# Mutating an antibody Fv against a Cytophagia nucleotidyltransferase domain-containing protein

The target was a nucleotidyltransferase domain-containing protein from Cytophagia.

Target sequence: MTDVQAIIELAKDKLVAVYHPLAIYLFGSYAWGEPNKYSDLDFMIIVNDEDELERPESYRGYEALFGLKMATDLLINRKSDFIKRSLHRSTLHYKIYKEGIKLYGDI

Starting Fv, with heavy (H:) and light (L:) chains each numbered sequentially: VH: QVQLQQSGPELEKPGASVKISCKASGYSFIYNIMNWVKQSHGKSLEWIGLIRAGNDKTSYNQKFRGKATLTVDKSSSTAYMDLLSLTSEDSAVYFCARSDLEDLGLAYWGSGTPVTVSS VL: DIELTQSPAIMSASPGEKVTMTCSASSSVNNMHWYQQKSGTSPKRWIYDTSSLASGVPGRFSGSGSGNSYSLTISSVEAEDDATYYCQQKKDNISTFGSGTKVEIK

Backbone model:
Amino acid sequence: MTDVQAIIELAKDKLVAVYHPLAIYLFGSYAWGEPNKYSDLDFMIIVNDEDELERPESYRGYEALFGLKMATDLLINRKSDFIKRSLHRSTLHYKIYKEGIKLYGDI
Amino acid sequence: QVQLQQSGPELEKPGASVKISCKASGYSFIYNIMNWVKQSHGKSLEWIGLIRAGNDKTSYNQKFRGKATLTVDKSSSTAYMDLLSLTSEDSAVYFCARSDLEDLGLAYWGSGTPVTVSS
Amino acid sequence: DIELTQSPAIMSASPGEKVTMTCSASSSVNNMHWYQQKSGTSPKRWIYDTSSLASGVPGRFSGSGSGNSYSLTISSVEAEDDATYYCQQKKDNISTFGSGTKVEIK
Repeated sequence: MTDVQAIIELAKDKLVAVYHPLAIYLFGSYAWGEPNKYSDLDFMIIVNDEDELERPESYRGYEALFGLKMATDLLINRKSDFIKRSLHRSTLHYKIYKEGIKLYGDI
Repeated sequence: QVQLQQSGPELEKPGASVKISCKASGYSFIYNIMNWVKQSHGKSLEWIGLIRAGNDKTSYNQKFRGKATLTVDKSSSTAYMDLLSLTSEDSAVYFCARSDLEDLGLAYWGSGTPVTVSS
Repeated sequence: DIELTQSPAIMSASPGEKVTMTCSASSSVNNMHWYQQKSGTSPKRWIYDTSSLASGVPGRFSGSGSGNSYSLTISSVEAEDDATYYCQQKKDNISTFGSGTKVEIK
């Protein structure tokens, strides 16, 4: 397992512990592009519609990932919102659903 | 220890198709970017294309579009290459080779699958 | 597609000699990888990310370059270095190999 893959797995485990999500996707350059040493790790975290989320929704995620050796970008969506947006071919959500790497769970 | 086990030699007639397999072990398959490389006897290496096991996204050398089709089966950690409408020019050794999410080259190589197309 | 031109195509060297081979890209690339292939075997990653040696590669090998010009140098060749060396790059999810430099040790 490479250093980047180990970092991705560690981040995924921490995010699962924080959000107890339905699914987590890796997106952005590490999923579909040309990453370099300055590229962020981009995560979409999909939670139950009924989940109570403290605002801003990503704060707990960033706190849990403090000290991770790579910068991260976190998006949190409720399942219904993610699915609705992913139906429109021009959205990032569509691209994540079609070309993202599913690290955890299923929707 | 990462290993790539390729299917055995193929002998085919012109016009036939062949499907070559490459089973990966010792590593998480969803991070695998499987590359396929052609080497005709006594010739240089020629990149055919790649497939990202995590999302099935493919990229092809333009010369091989319509000739090669790349797929993966996550449940068996196996990558496949289909070669269509074989001609004698398709006779070669075909390698699978793994790269990772970062571009650090092709770290692991299969032993190659010889394909011979004879009249 | 980015073309990689390797030079020379074939070279001979005696043990102890310094050899340098080049890989020129038709347009700028971010890095270059190198593979050693001995007859009848699979290629092996030899140098990656321009200058990093793969595991088990002797210290007499080095890689350098930037933009569209890259090289592999063997500071003092040994008989076991008799092989073909290929450069390779990846940009925009399209990869290309150079045509190879065959090194013959006499």

All structures and binding effects described here were predicted by computation, and none was measured.

## Histidine in place of H:Asn55

The variant with histidine in place of H:Asn55 behaved in the predictions as a severely compromised binder relative to the reference, the best design so far. In CDR-H2, the asparagine had hydrogen-bonded to the target backbone at Ala31 and Glu99. The variant could not be reliably positioned on the target, perhaps because a bulkier ring could not reproduce those bonds. Asparagine stayed.

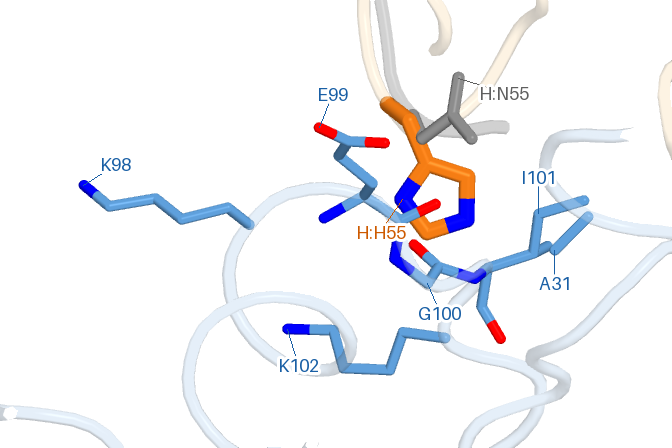
Histidine (orange) in place of H:Asn55 (gray), overlaid on the earlier design's pose, with target residues including Ala31 and Glu99 in blue. Here and below, any dashes link polar atoms that lie close in one sampled model; the discussion ignores those that don't recur across predictions.

## Leucine in place of H:Tyr31

Leucine in place of H:Tyr31 gave a predicted affinity gain, and this variant became the reference. The CDR-H1 tyrosine had lain against target Gln5, Ile8, Glu9 and Leu103, hydrogen-bonding to Glu9. Leucine contacted Gln5, Ile8 and Ile101, and its backbone bonded to Gln5.

Elsewhere, H:Ile30 reached target Leu103 and H:Arg98 bonded to Gln5, while L:Asn93 lost its bond to the Trp32 backbone. The smaller aliphatic side chain probably let the loop settle more closely on this largely hydrophobic patch.

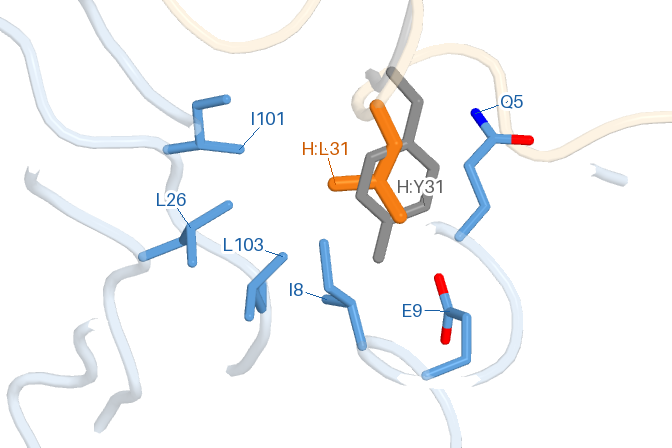
Leucine in place of H:Tyr31, with target Gln5, Ile8, Glu9, Ile101 and Leu103.

## Leucine in place of H:Arg52

With leucine in place of H:Arg52, the Fv was predicted to bind far more loosely. The CDR-H2 arginine had hydrogen-bonded to the backbone of target Gly33, which a leucine side chain cannot do. That loss may explain why no dependable complex emerged. The reference was unchanged.

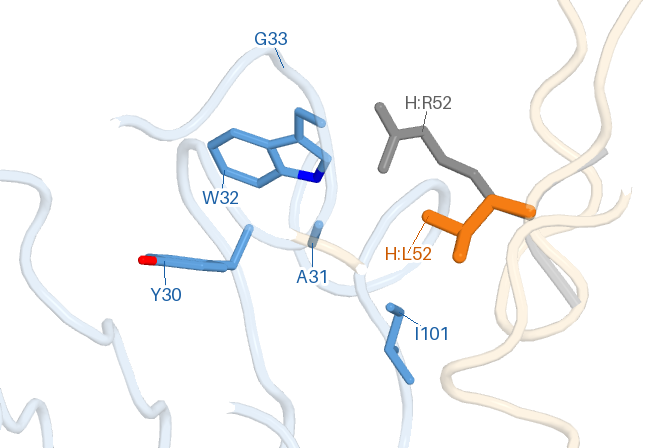
Leucine in place of H:Arg52, with target Tyr30, Ala31, Trp32 and Gly33.

## Serine in place of H:Arg52 and threonine in place of H:Asn55

With serine in place of H:Arg52 and threonine in place of H:Asn55, the binder was expected to bind much less avidly. The original pair had bonded to the target backbone at Gly33, Ala31 and Glu99, and the variant had no trustworthy binding orientation. Both hydroxyl side chains may have been too short, although their effects could not be separated. Neither was kept.

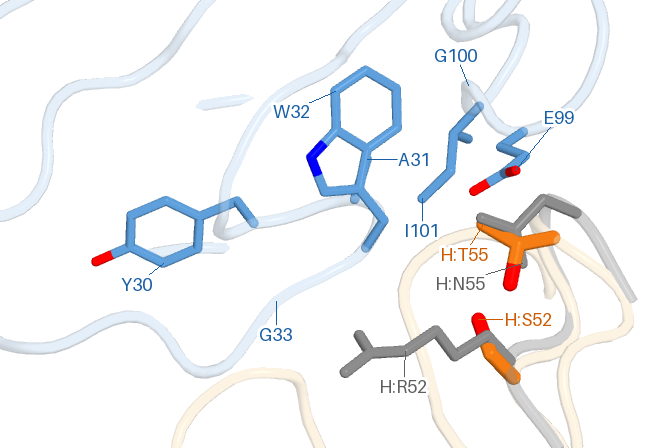
Serine in place of H:Arg52 and threonine in place of H:Asn55, with target Ala31, Gly33 and Glu99.

## Isoleucine in place of H:Lys57

For the variant with isoleucine in place of H:Lys57, computed affinity increased, making it the new reference. The CDR-H2 lysine had formed a salt bridge with target Glu99, whereas isoleucine rested against Glu99 and Trp32. Surface salt bridges often contribute little because water competes for both charges, so nonpolar contact may have been worth more here.

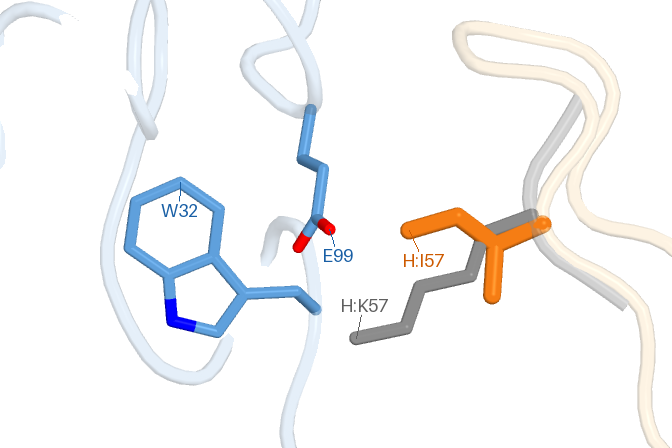
Isoleucine in place of H:Lys57, with target Trp32 and Glu99.

## Leucine in place of H:Glu102 and glutamine in place of L:Asn93

Leucine in place of H:Glu102, together with glutamine in place of L:Asn93, favored binding in the predictions, and both were carried forward. In CDR-H3, glutamate had touched target Val4 and Tyr30 and hydrogen-bonded to Tyr30. Leucine gave up that bond but extended the packing to Pro35, Asn36 and Lys37.

In CDR-L3, glutamine kept the bond from its own backbone to target Glu34, lay against that residue and restored the bond to the Trp32 backbone. Removing a charge beside nonpolar groups and lengthening the amide side chain were both plausible benefits, but neither mutation was tested alone.

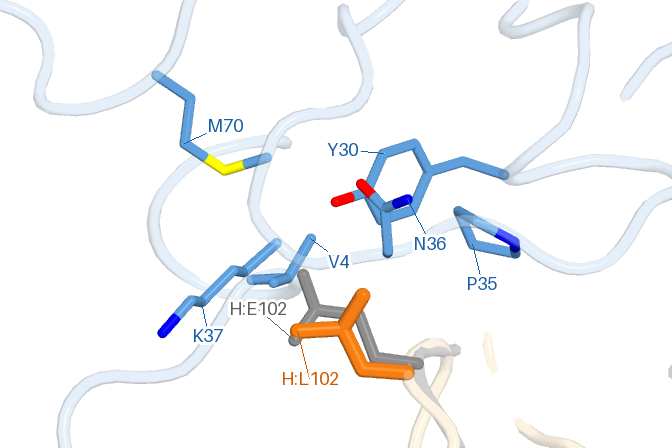
Leucine in place of H:Glu102, with target Val4, Tyr30, Pro35, Asn36 and Lys37.

## Isoleucine in place of H:Asn55

The variant with isoleucine in place of H:Asn55 was modelled as a badly compromised binder and was discarded. Isoleucine contacted target Glu99 and Ile101 but could not make asparagine's bonds to the Ala31 and Glu99 backbone. H:Arg52 also left target Trp32 and Gly33 for the backbone of Tyr30 and Ala31, and H:Ile57 lost touch with Glu99. Together with the histidine result, this suggested that the small amide held CDR-H2 in register.

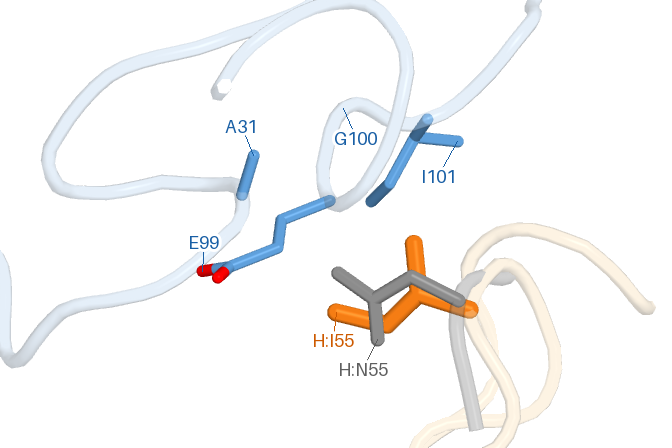
Isoleucine in place of H:Asn55, with target Ala31, Glu99, Gly100 and Ile101.

## Tyrosine in place of H:Leu31 and leucine in place of H:Arg52

Tyrosine in place of H:Leu31, combined with leucine in place of H:Arg52, brought a large predicted affinity loss. In the reference, H:Leu31 contacted target Gln5, Ile8 and Ile101, while H:Arg52 lay against Trp32 and bonded to Gly33. The variant's placement was too uncertain to assign contacts. Leucine at H:52 had been very damaging alone and was probably sufficient to explain the result. Both mutations were dropped.

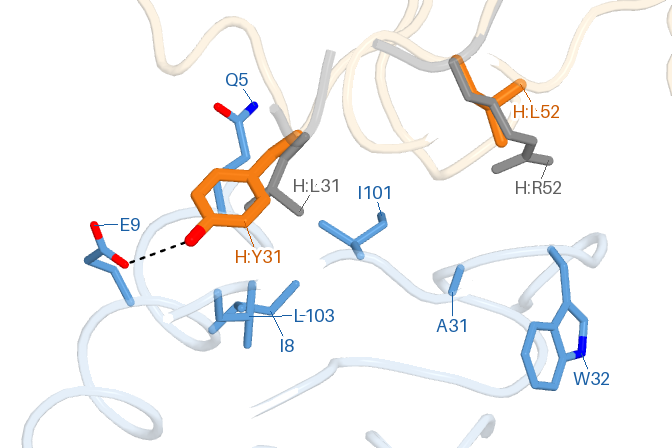
Tyrosine in place of H:Leu31 and leucine in place of H:Arg52, with target Gln5, Ile8, Trp32 and Ile101.

## Asparagine in place of H:Leu101

With asparagine in place of H:Leu101, the Fv was predicted to bind more loosely, so leucine stayed. This CDR-H3 leucine had rested on target Tyr30. Asparagine kept that contact and added a bond to the Tyr30 backbone, and H:Asp100 bonded to target Thr2, but H:Leu102 lost contact with Lys37. The new bonds apparently did not repay the cost of stripping water from a polar group.

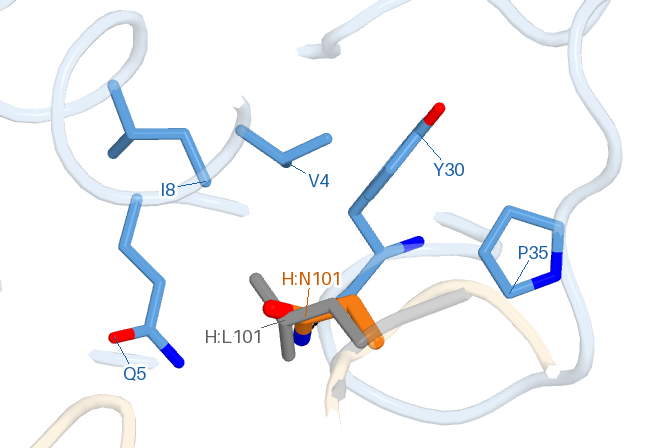
Asparagine in place of H:Leu101, with target Val4, Gln5, Ile8 and Tyr30.

## Asparagine in place of L:Lys91

With asparagine in place of L:Lys91, the binder was expected to bind about as before. Both residues only grazed target Glu34 from CDR-L3, so the lysine's charge was probably contributing little. The mutation was not adopted.

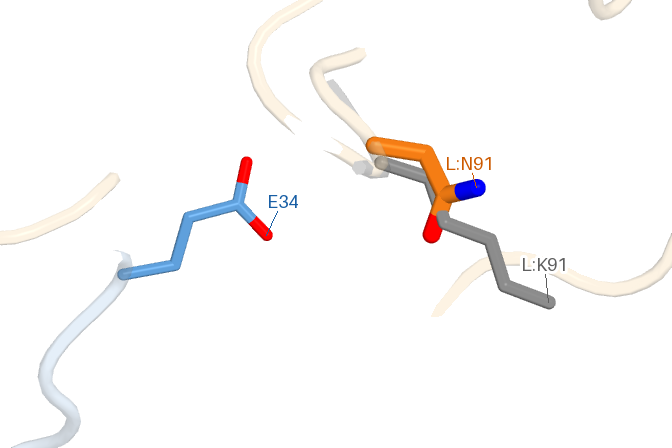
Asparagine in place of L:Lys91, with target Glu34.

## Tryptophan in place of H:Tyr108

For the variant with tryptophan in place of H:Tyr108, computed affinity roughly matched the reference, which was retained. The CDR-H3 tyrosine had contacted target Met1, and the larger ring also reached Thr2. In addition, H:Asp100 touched Thr2, and H:Ile57 regained an intermittent contact with target Trp32. Chain ends are often mobile, which may explain why covering more of the target's N-terminus brought no benefit.

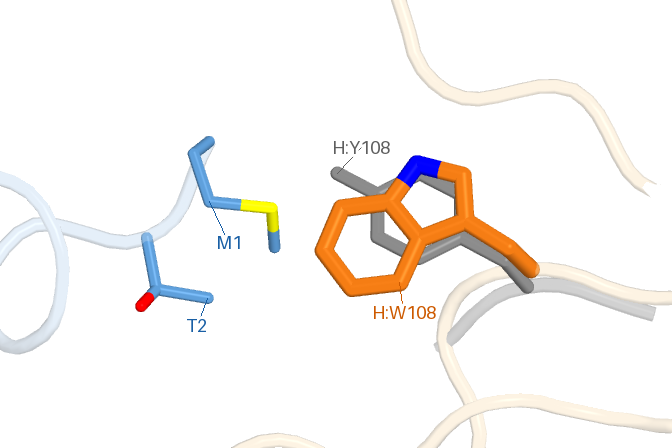
Tryptophan in place of H:Tyr108, with target Met1 and Thr2.

## Arginine in place of H:Ser28

Arginine in place of H:Ser28 had a neutral influence on predicted binding and was not kept. The CDR-H1 serine had scarcely reached target Gln5 and Glu9. Arginine formed a salt bridge with Glu9 and bonded to the Leu103 backbone, but also approached the positively charged Lys12. Repulsion and competition from water may have offset the new interactions.

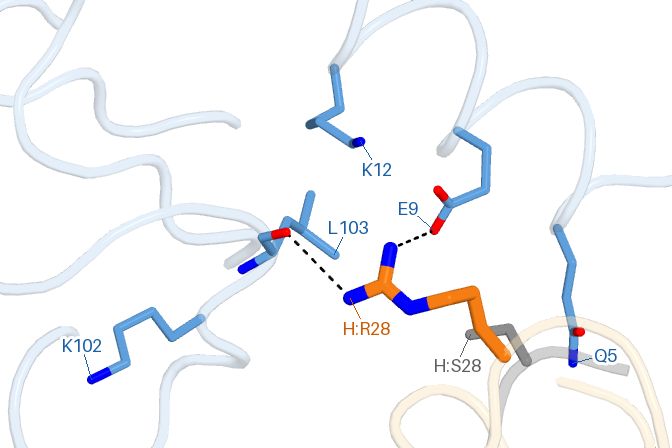
Arginine in place of H:Ser28, with target Glu9, Lys12 and Leu103.

## Lysine in place of H:Arg52

The variant with lysine in place of H:Arg52 behaved in the predictions as a binder equivalent to the reference. Lysine preserved the bond to the target Gly33 backbone but lost arginine's contact with Trp32, which H:Ile57 now touched. Set beside the leucine variant, this suggested that the position needed a long, positively charged hydrogen-bond donor. Arginine remained.

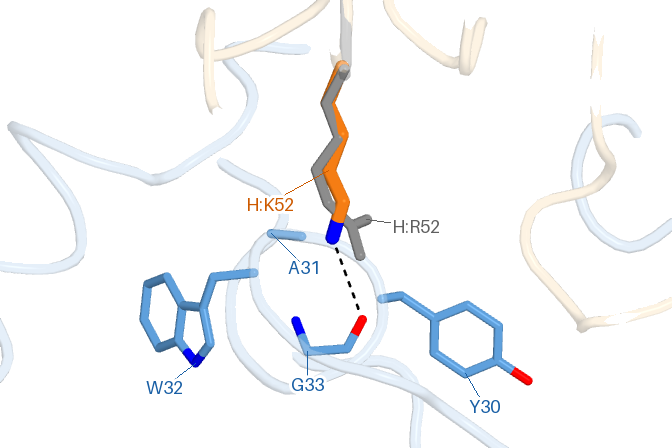
Lysine in place of H:Arg52, with target Trp32 and Gly33.

## Histidine in place of H:Ser28

Histidine in place of H:Ser28 gave approximate parity in predicted affinity, and serine stayed. Where serine had made only glancing contact, histidine lay against target Glu9 and hydrogen-bonded to it. H:Ile57 again touched Trp32. Since arginine had also engaged Glu9 without benefit, this glutamate seemed to offer little binding energy.

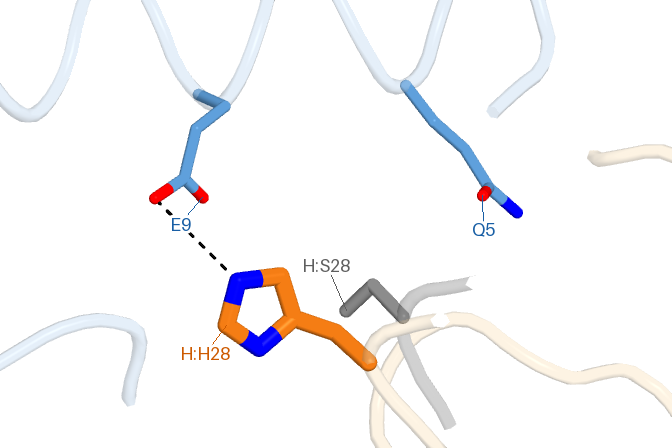
Histidine in place of H:Ser28, with target Gln5 and Glu9.

## Aspartate in place of H:Leu101 and serine in place of H:Tyr108

With aspartate in place of H:Leu101 and serine in place of H:Tyr108, the Fv was predicted to bind far more loosely. The original residues had covered target Tyr30 and Met1, respectively, and no credible complex was obtained for the variant. A charge against Tyr30 may have been costly, as may the loss of the ring beside Met1, but the blame could not be apportioned. Both were rejected.

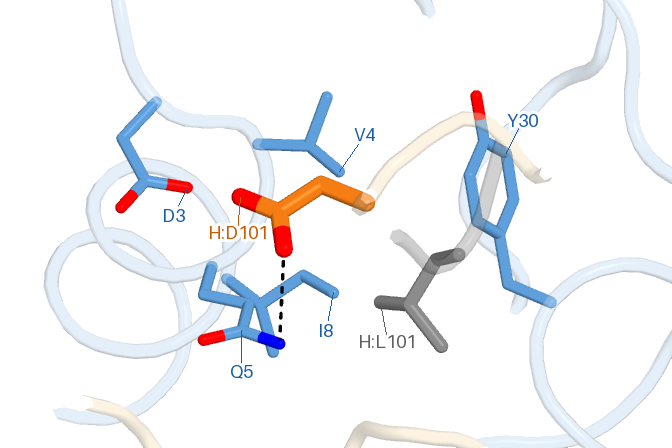
Aspartate in place of H:Leu101, with target Asp3, Val4, Ile8 and Tyr30.

## Tyrosine in place of H:Leu101

With tyrosine in place of H:Leu101, the binder was expected to bind less avidly, and the reference stood. The ring reached beyond target Tyr30 to Gln5 and Ile8. However, H:Leu31 exchanged its contact with target Ile101 for one with Glu9, and H:Arg52 lost Trp32. Tyrosine seemed to crowd its neighbors, so, given the asparagine result, this site probably required both moderate size and nonpolar character.

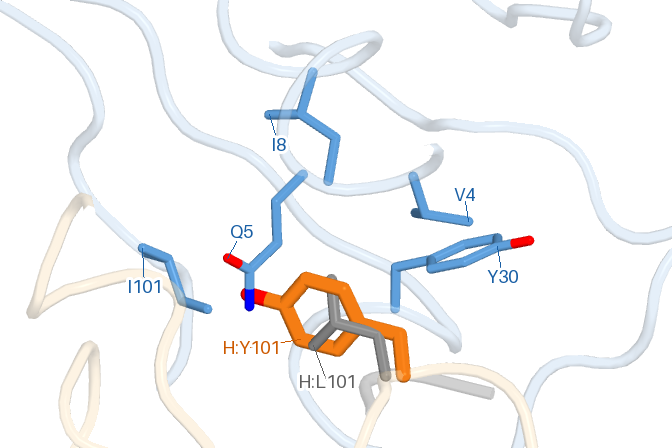
Tyrosine in place of H:Leu101, with target Gln5, Ile8, Tyr30 and Ile101.

## Lysine in place of L:Gln93

For the variant with lysine in place of L:Gln93, computed affinity was about level with the reference, and glutamine was retained. Lysine kept the packing against target Glu34 and the bond from its own backbone to that residue. It lost the bond to the Trp32 backbone, while H:Ile57 touched Trp32. That bond therefore appeared dispensable.

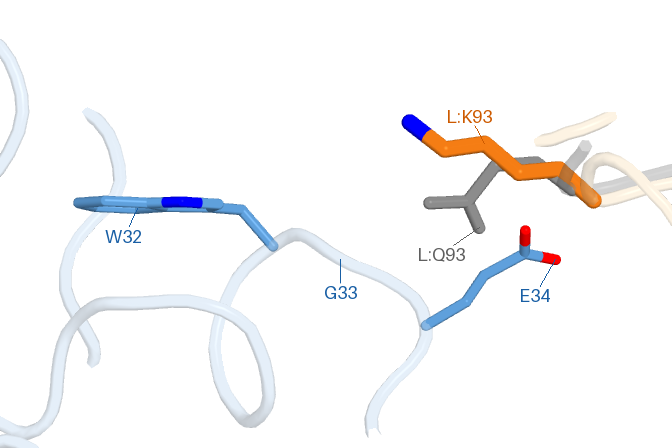
Lysine in place of L:Gln93, with target Trp32, Gly33 and Glu34.

## The resulting design

The best design carried leucine in place of H:Tyr31, isoleucine in place of H:Lys57, leucine in place of H:Glu102 and glutamine in place of L:Asn93. It was predicted to bind far better than the starting Fv, and its interface was modelled with confidence.

Final sequence: VH: QVQLQQSGPELEKPGASVKISCKASGYSFILNIMNWVKQSHGKSLEWIGLIRAGNDITSYNQKFRGKATLTVDKSSSTAYMDLLSLTSEDSAVYFCARSDLLDLGLAYWGSGTPVTVSS VL: DIELTQSPAIMSASPGEKVTMTCSASSSVNNMHWYQQKSGTSPKRWIYDTSSLASGVPGRFSGSGSGNSYSLTISSVEAEDDATYYCQQKKDQISTFGSGTKVEIK

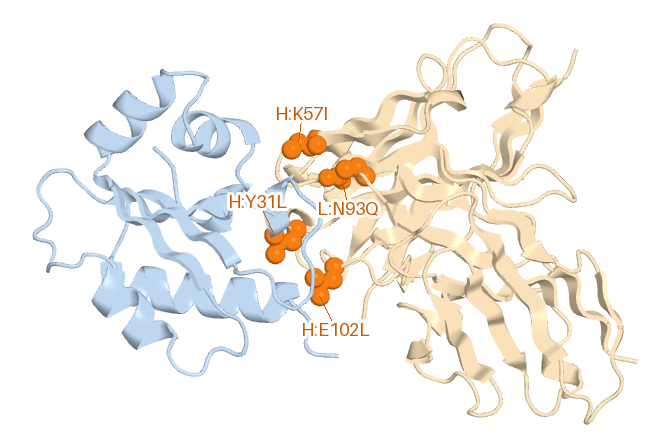
The whole final complex, with the target in pale blue, the binder in pale orange and the side chains that differ from the start as orange spheres.

## What the predictions favored against this target

The predictions favored precise polar contacts from CDR-H2 to the target's backbone: asparagine at H:55 for Ala31 and Glu99, and arginine or lysine at H:52 for Gly33.

Around these anchors, they favored medium-sized aliphatic side chains. Leucine suited H:31 against target Ile8 and Ile101, isoleucine suited H:57 beside Glu99, and leucine suited H:101 on Tyr30. Leucine at H:102, spanning target Val4, Tyr30 and Pro35 to Lys37, was favored jointly with glutamine at L:93, where lysine served about equally well beside Glu34.

Mutations at H:28 and L:91, and a larger ring at H:108, made little predicted difference. The changes to avoid were replacing H:Asn55, removing the long donor at H:52, and putting a polar or bulky residue at H:101, even when the replacement made new contacts of its own.